# Substitutions in a minibinder against ribosomal protein uS5

The target was the bacterial small ribosomal subunit protein uS5.

Target sequence: MSEKETAGLEEEVIKIYRVGHMEKGGRRLRYTAMVVVGDKNGTVGLGYGKANQVPAAVEKAVKIARKSAVKVARHGNTIPHQIMARYEASKVLLKPASSGTGVIAGPAVRAVLEAAGIKDILSKSFGTNNAKNLAKATWEGLKSLRSKEEVEGLRGVKLQ

Starting binder: DDEEPGNKTVPLWLKPVVEGGKDYYNILMTVFIKGEPNPIKRPYKKVEVSKFREFLEKIEEILQ

Folding the sequences together gives this model.
């Protein structure tokens, strides 16, 4: 991603949470931040950061999210085709929807979809309700979407 | 290392805005409504981007 293409990215922190950790000499607090970034125009990235301090965890997550940002296929305000997205034990079904439907999704899935600029979509999650895995599944699903032009090219090859 | 029941969590949403030539984050809090399966986001605070690190330090205190 060039510097130009990342200049308009918005940062949306999905969750900040503490992870307890016991070490020699006492307890040590660790924090995890999960960050979604996007330009609401087809570019979306996802990152995680862990640190002993919340600002540091967020900075790491933002850096990773910006570095991972990619442009995904869309069809107007929705996705070009249905997909069952997966990450570990989590699955997210993403279905195209007509104008006016809105983003029908739980918090983690919605954050990723909205950051990508998707405004009309139906979703259903399966498996664990772990926000990290749901967000990653959604992001992986969006990355695997194919445009109408790509699908038409693949069908042309297969007809031979 | 994953989120577990019982871990303290602060779900925050940031919307960058520009007002009067300055950059801010409009910070939304997730609010769970009794009897509703999906939480809502409601406005919580507007923080100048230059002071965002100080805000995150306060979130850390809440999580301790």
């Amino acid at each position: 991603m060039s510097e130009k293409e990342t200049a308009g990215l918005e940062e949306e922190v999905i969750k900040i949470y503490r992870v307890g950790h016991m070490e020699k000499g006492g307890r040590r607090l660790r924090y995890t931040a999960m960050v979604v970034v996007g330009d609401k125009n087809g570019t979306v990235g996802l990152g995680y950061g862990k640190a002993n301090q919340v600002p540091a965890a967020v900075e790491k997550a933002v850096k990773i999210a910006r570095k991972s940002a990619v442009k995904v296929a869309r069809h107007g305000n929705t996705i070009p085709h249905q997909i069952m997205a997966r990450y570990e034990a989590s699955k997210v079904l993403l279905k195209p929807a007509s104008s006016g439907t809105g983003v029908i999704a739980g918090p983690a899935v919605r954050a990723v979809l909205e950051a990508a600029g998707i405004k009309d979509i139906l979703s259903k999650s399966f498996g664990t309700n772990n926000a990290k895995n749901l967000a990653k599944a959604t992001w992986e699903g969006l990355k695997s979407l194919r445009s109408k032009e790509e699908v038409e090219g693949l069908r042309g090859v297969k007809l031979q | 290392d994953d989120e577990e029941p019982g871990n303290k969590t602060v779900p925050l949403w940031l919307k960058p805005v520009v007002e009067g030539g300055k950059d801010y984050y409009n910070i939304l809090m997730t609010v769970f409504i009794k009897g509703e399966p999906n939480p809502i986001k409601r406005p919580y605070k507007k923080v100048e981007v230059s002071k965002f690190r100080e805000f995150l330090e306060k979130i850390e205190e809440i999580l301790q």

All structures and effects on binding described here were computed, and none has been tested by experiment.

## Round 1: L12R and P39I

The predicted effect of L12R with P39I was negative. Binder L12, in the first strand, had only grazed target V13, I14 and I16, while P39, in a loop, had no regular partner. The variant could not be placed reliably on the target. A charge beside those hydrophobic residues may have been unfavorable, though neither substitution was tested alone. The starting binder remained the working design.

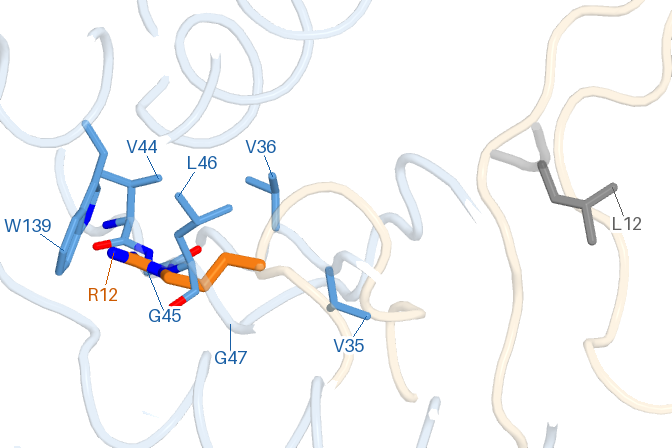
L12R laid onto the earlier pose, with the old side chain gray, the new one orange, and target residues including V35, V36, L46 and W139 blue. The close-ups each come from a single predicted structure, whose polar contacts are dashed; the discussion ignores those that don't recur across predictions.

## Round 2: W13R

With W13R, the modelled interface improved. The binder's tryptophan had rested against target I14 and A111, whereas arginine formed salt bridges with target E12 and E114. The pose shifted: binder L12 gained packing and a backbone hydrogen bond with target V13, binder P5 met target Y17, and binder Q64 left target L29. Complementary charge may have helped, but removing the bulky indole may simply have let the strand settle. W13R was carried forward.

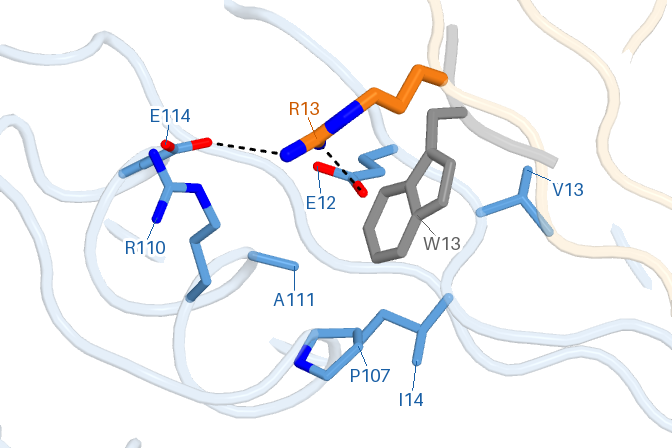
W13R with target E12, V13, I14, A111 and E114.

## Round 3: L12A

L12A had a strongly negative predicted effect and was discarded. The binder's leucine had lain against target V13 and I16, and with alanine no dependable pose emerged. Alanine can make the same backbone hydrogen bonds, so the likely causes were its smaller hydrophobic surface and weaker preference for strands.

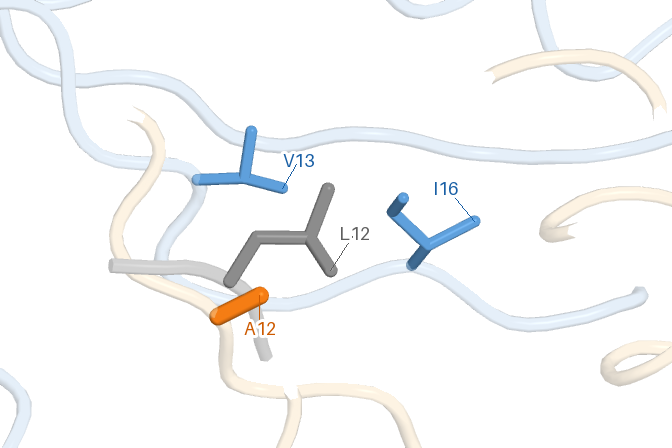
L12A superimposed on the earlier pose, beside target V13 and I16.

## Round 4: D23N and T30K

Together, D23N and T30K left the modelled interface essentially unchanged. Both positions lay in the binder's second strand, and neither engaged the target consistently before or after, which probably explains why changing their charges mattered little. Neither was kept.

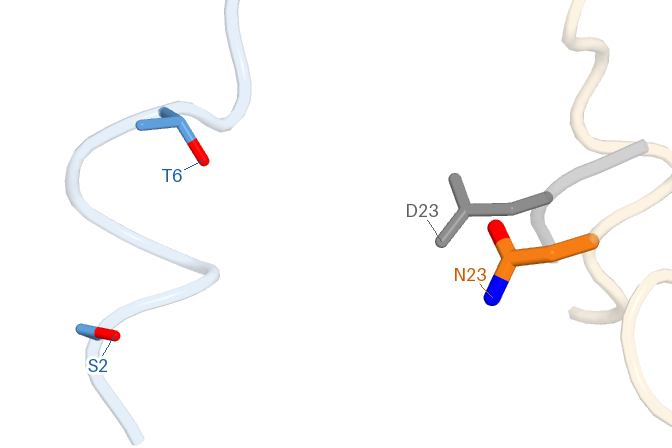
D23N with target S2 and T6.

## Round 5: D23N and V49I

Pairing D23N with V49I was neutral in the prediction. Isoleucine added a little bulk to a binder loop, but old and new residues alike lacked lasting target contacts. The working design still carried only W13R.

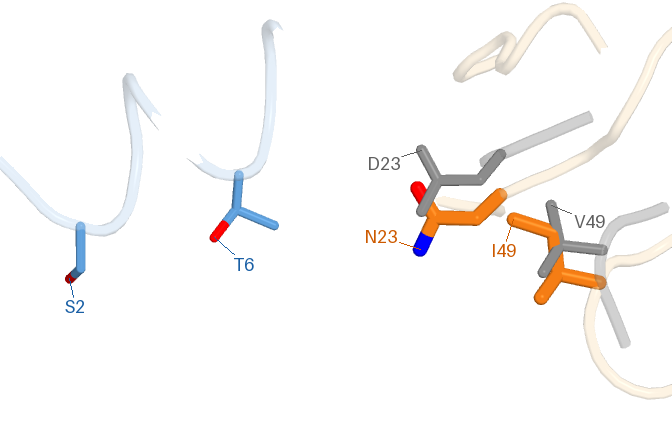
D23N and V49I with target S2 and T6.

## Round 6: E3D and P11V

E3D with P11V improved the modelled interface greatly, and both entered the working design. In the binder's opening loop, E3 had formed a salt bridge with target K50; the shorter aspartate instead lay against target G20 and H21. In the first strand, P11 had only skimmed the target, whereas valine packed against target K15.

The strand pairing also changed. Binder L12 moved its backbone hydrogen bond from target V13 to I14 and lost its packing against V13 and I16. Binder R13 now contacted target V13, and binder L14 gained a backbone bond with target E12. Proline lacks an amide hydrogen and distorts strands, while valine favors them, so P11V plausibly allowed more regular pairing. Its share could not be separated from that of E3D.

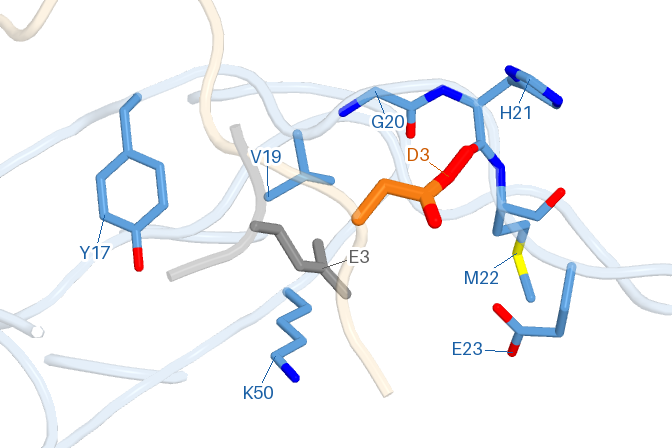
E3D with target residues including G20, H21 and K50.

## Round 7: V11I and E60I

The modelled interface deteriorated with V11I and E60I, so both were dropped. Binder position 11 still contacted target K15, and binder L12 regained target I16. In the binder's helix, I60 preserved packing against target Y31 and V54 but lost glutamate's hydrogen bond to the V54 backbone. Leaving that backbone group without its partner was a plausible cost, although V11I may have contributed.

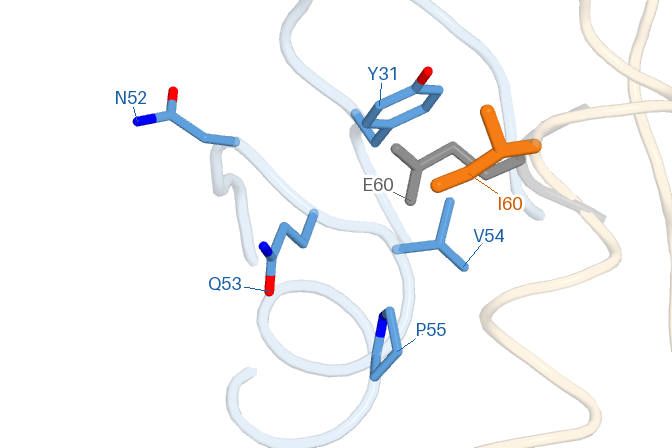
E60I with target Y31, N52, Q53, V54 and P55.

## Round 8: V10D and Q64W

For V10D with Q64W, the predicted effect was strongly negative. Binder V10 had paired its backbone with target I16, while the terminal Q64 had only brushed target Y31. The variant's placement was too uncertain to assign contacts. Aspartate is a poor strand former and would bring charge near hydrophobic residues, making it a reasonable suspect, but the large tryptophan could not be excluded. Neither was retained.

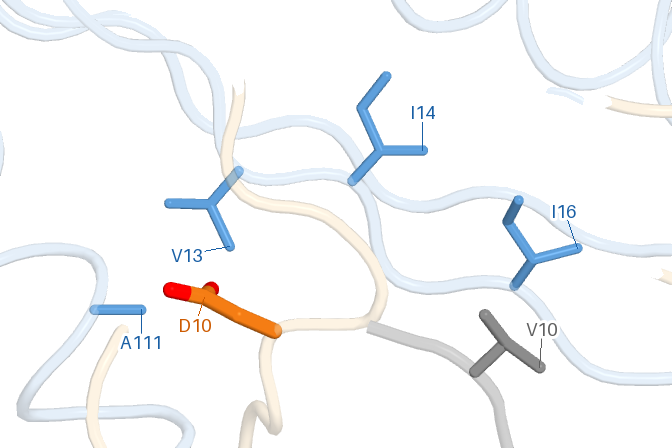
V10D overlaid on the earlier pose, with target V13, I14, I16 and A111.

## Round 9: D3L and L14F

D3L and L14F made the modelled interface deteriorate and were set aside. Binder D3 had rested on target G20 and H21, but leucine scarcely reached G20 and M22, and binder P5 lost target Y17. Binder F14 kept the backbone bond to target E12 and packed against E12 as well as I14. Either a looser loop or a poorly accommodated aromatic ring could have been responsible.

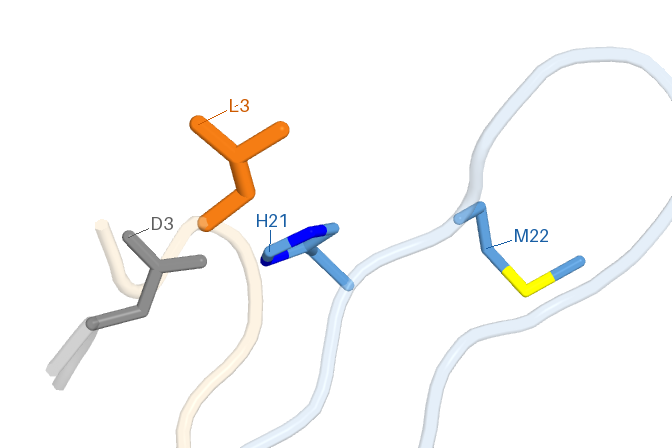
D3L with target H21 and M22, the old binder laid onto the new pose.

## Round 10: E4Q and I59V

The predicted effect of E4Q with I59V was positive, and both joined the working design. Binder loop position 4 lost its charge but kept its backbone bond with target G20. Helix position 59 became smaller and remained in marginal contact with target I16, while binder L12 gained packing against I16. That may have helped, but the contacts at the substituted positions did not explain the gain.

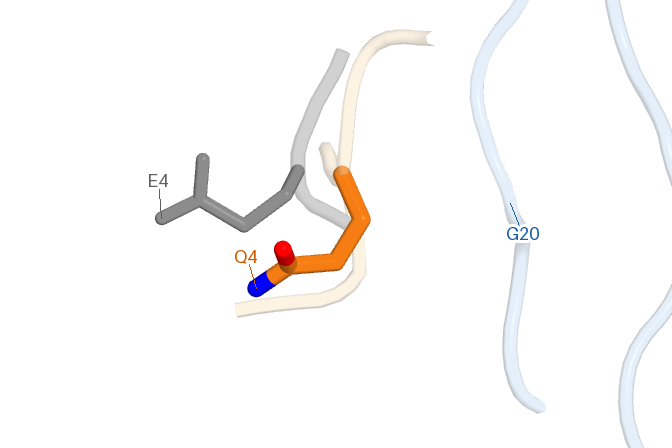
E4Q beside target G20.

## Round 11: D3L and R13N

D3L with R13N made no appreciable predicted difference. Binder D3, by now salt-bridged to target K50, gave way to a leucine against target R27. Binder R13 had packed against target V13, which asparagine hardly reached, and the salt bridge from binder R53 to target E59 disappeared. These interactions were apparently dispensable or offset by the new contact. The working design stayed as it was.

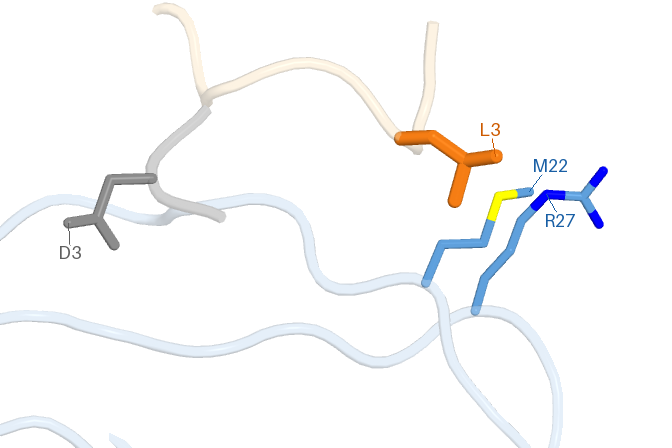
D3L with target M22 and R27, the old binder superimposed on the new pose.

## Round 12: T9E and E60Q

The modelled interface held level with T9E and E60Q, and neither was adopted. Binder T9 had contacted target K15 and Y17; glutamate added a salt bridge to K15 but lost Y17. Binder Q60 retained packing against target Y31, Q53 and V54, along with the hydrogen bond to the V54 backbone. Compared with round 7, this suggested that hydrogen bonding mattered more than charge at position 60.

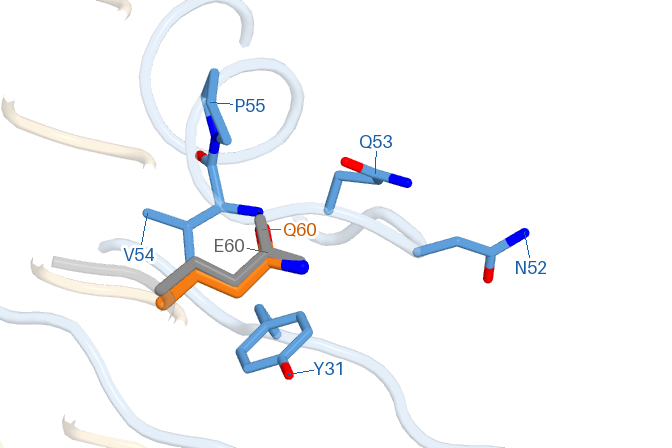
E60Q with target residues including Y31, Q53 and V54.

## Round 13: E57L

E57L had a neutral predicted effect and was not kept. On the binder's helix, glutamate had only grazed target P55, whereas leucine packed against it. A nonpolar side chain suits a proline ring, but this extra contact seemed to add little.

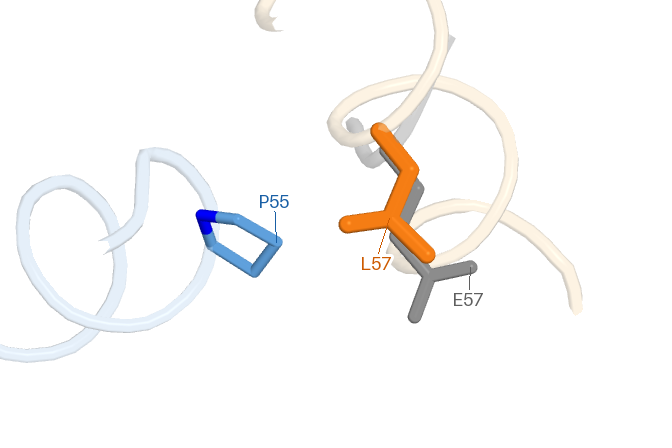
E57L beside target P55.

## Round 14: R13H and P16N

With R13H and P16N, the modelled interface neither improved nor deteriorated. Histidine contacted target V13 as arginine had, suggesting that binder position 13 did not need a full positive charge. Binder N16 kept proline's packing against target E10 and added a backbone hydrogen bond to it, without evident benefit. The working design was retained.

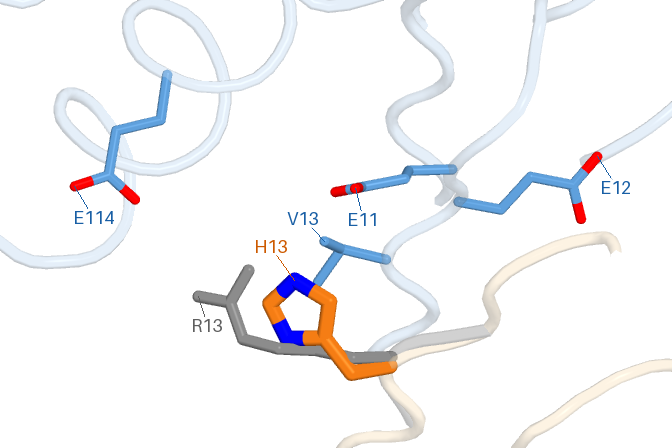
R13H with target E11, E12, V13 and E114.

## Round 15: Q4L and R13Y

Q4L with R13Y left the prediction about the same, and neither was carried forward. Binder L4 preserved the bond with target G20, as was reasonable for an interaction between backbones. Binder Y13 took over the packing against target V13, which appeared to accept quite different partners.

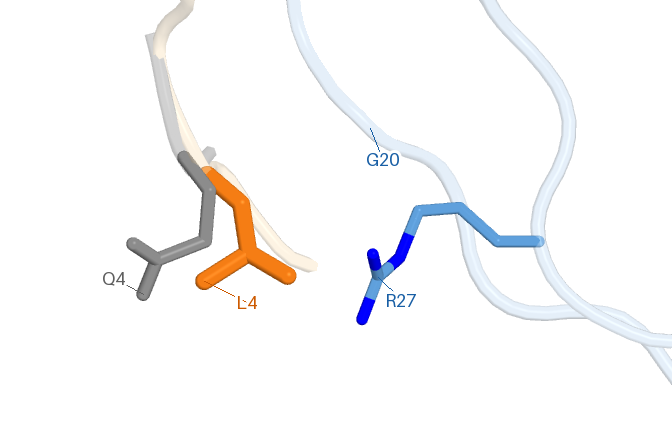
Q4L with target G20 and R27.

## Round 16: Q4L and K15N

The combined predicted effect of Q4L and K15N was negligible. Binder L4 kept its backbone bond to target G20 and also reached target M22. Binder K15 had formed a salt bridge with target E11, while asparagine found no regular partner. Either the bridge contributed little or the two changes offset each other. Both were left out.

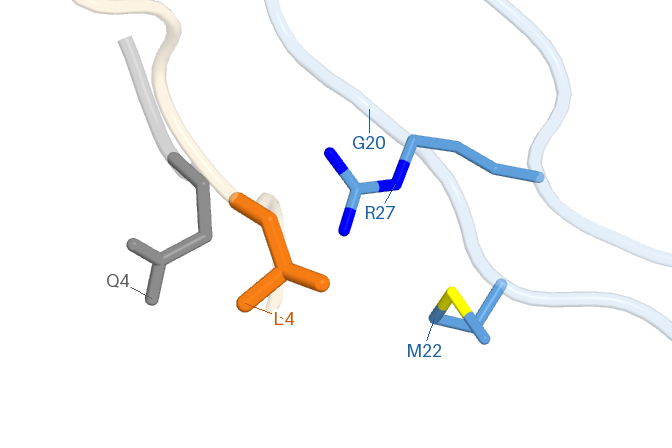
Q4L with target G20, M22 and R27.

## The final design and what the predictions favor

The best design came from round 10 and carried E3D, E4Q, P11V, W13R and I59V. Its interface was modelled with confidence and was greatly improved over the start.

Final binder: DDDQPGNKTVVLRLKPVVEGGKDYYNILMTVFIKGEPNPIKRPYKKVEVSKFREFLEKVEEILQ

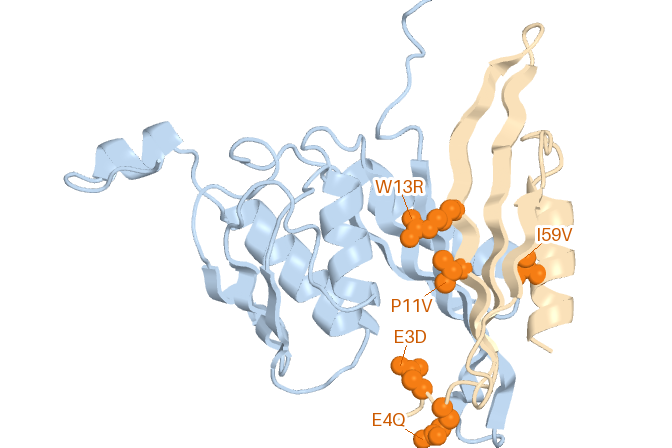
The final complex, with the target pale blue, the binder pale orange, and side chains that differ from the start as orange spheres.

The predictions favor a binder strand paired along the target's strand, with binder V10, L12 and L14 bonded through their backbones to target I16, I14 and E12. Binder Q4 and G6 extend the pairing to target G20 and R18. Aliphatic side chains appear to suit this strand, most clearly leucine at 12, with valine at 10 and 11. Position 13 appears to accept arginine, histidine, tyrosine or asparagine.

On the binder's helix, the favored arrangement places hydrophobic F52 against target I14, L56 against target V54, P55 and V58, and L63 against target I16, Y17 and Y31, although these binder positions were never varied. Position 60 seems best served by glutamate or glutamine, which can hydrogen-bond to the target V54 backbone.

The predictions argue against alanine at binder position 12 and tryptophan at 13. Less certainly, because the substitutions came in pairs, they also disfavor charge at 10 or 12, proline at 11, phenylalanine at 14 and a purely hydrophobic side chain at 60.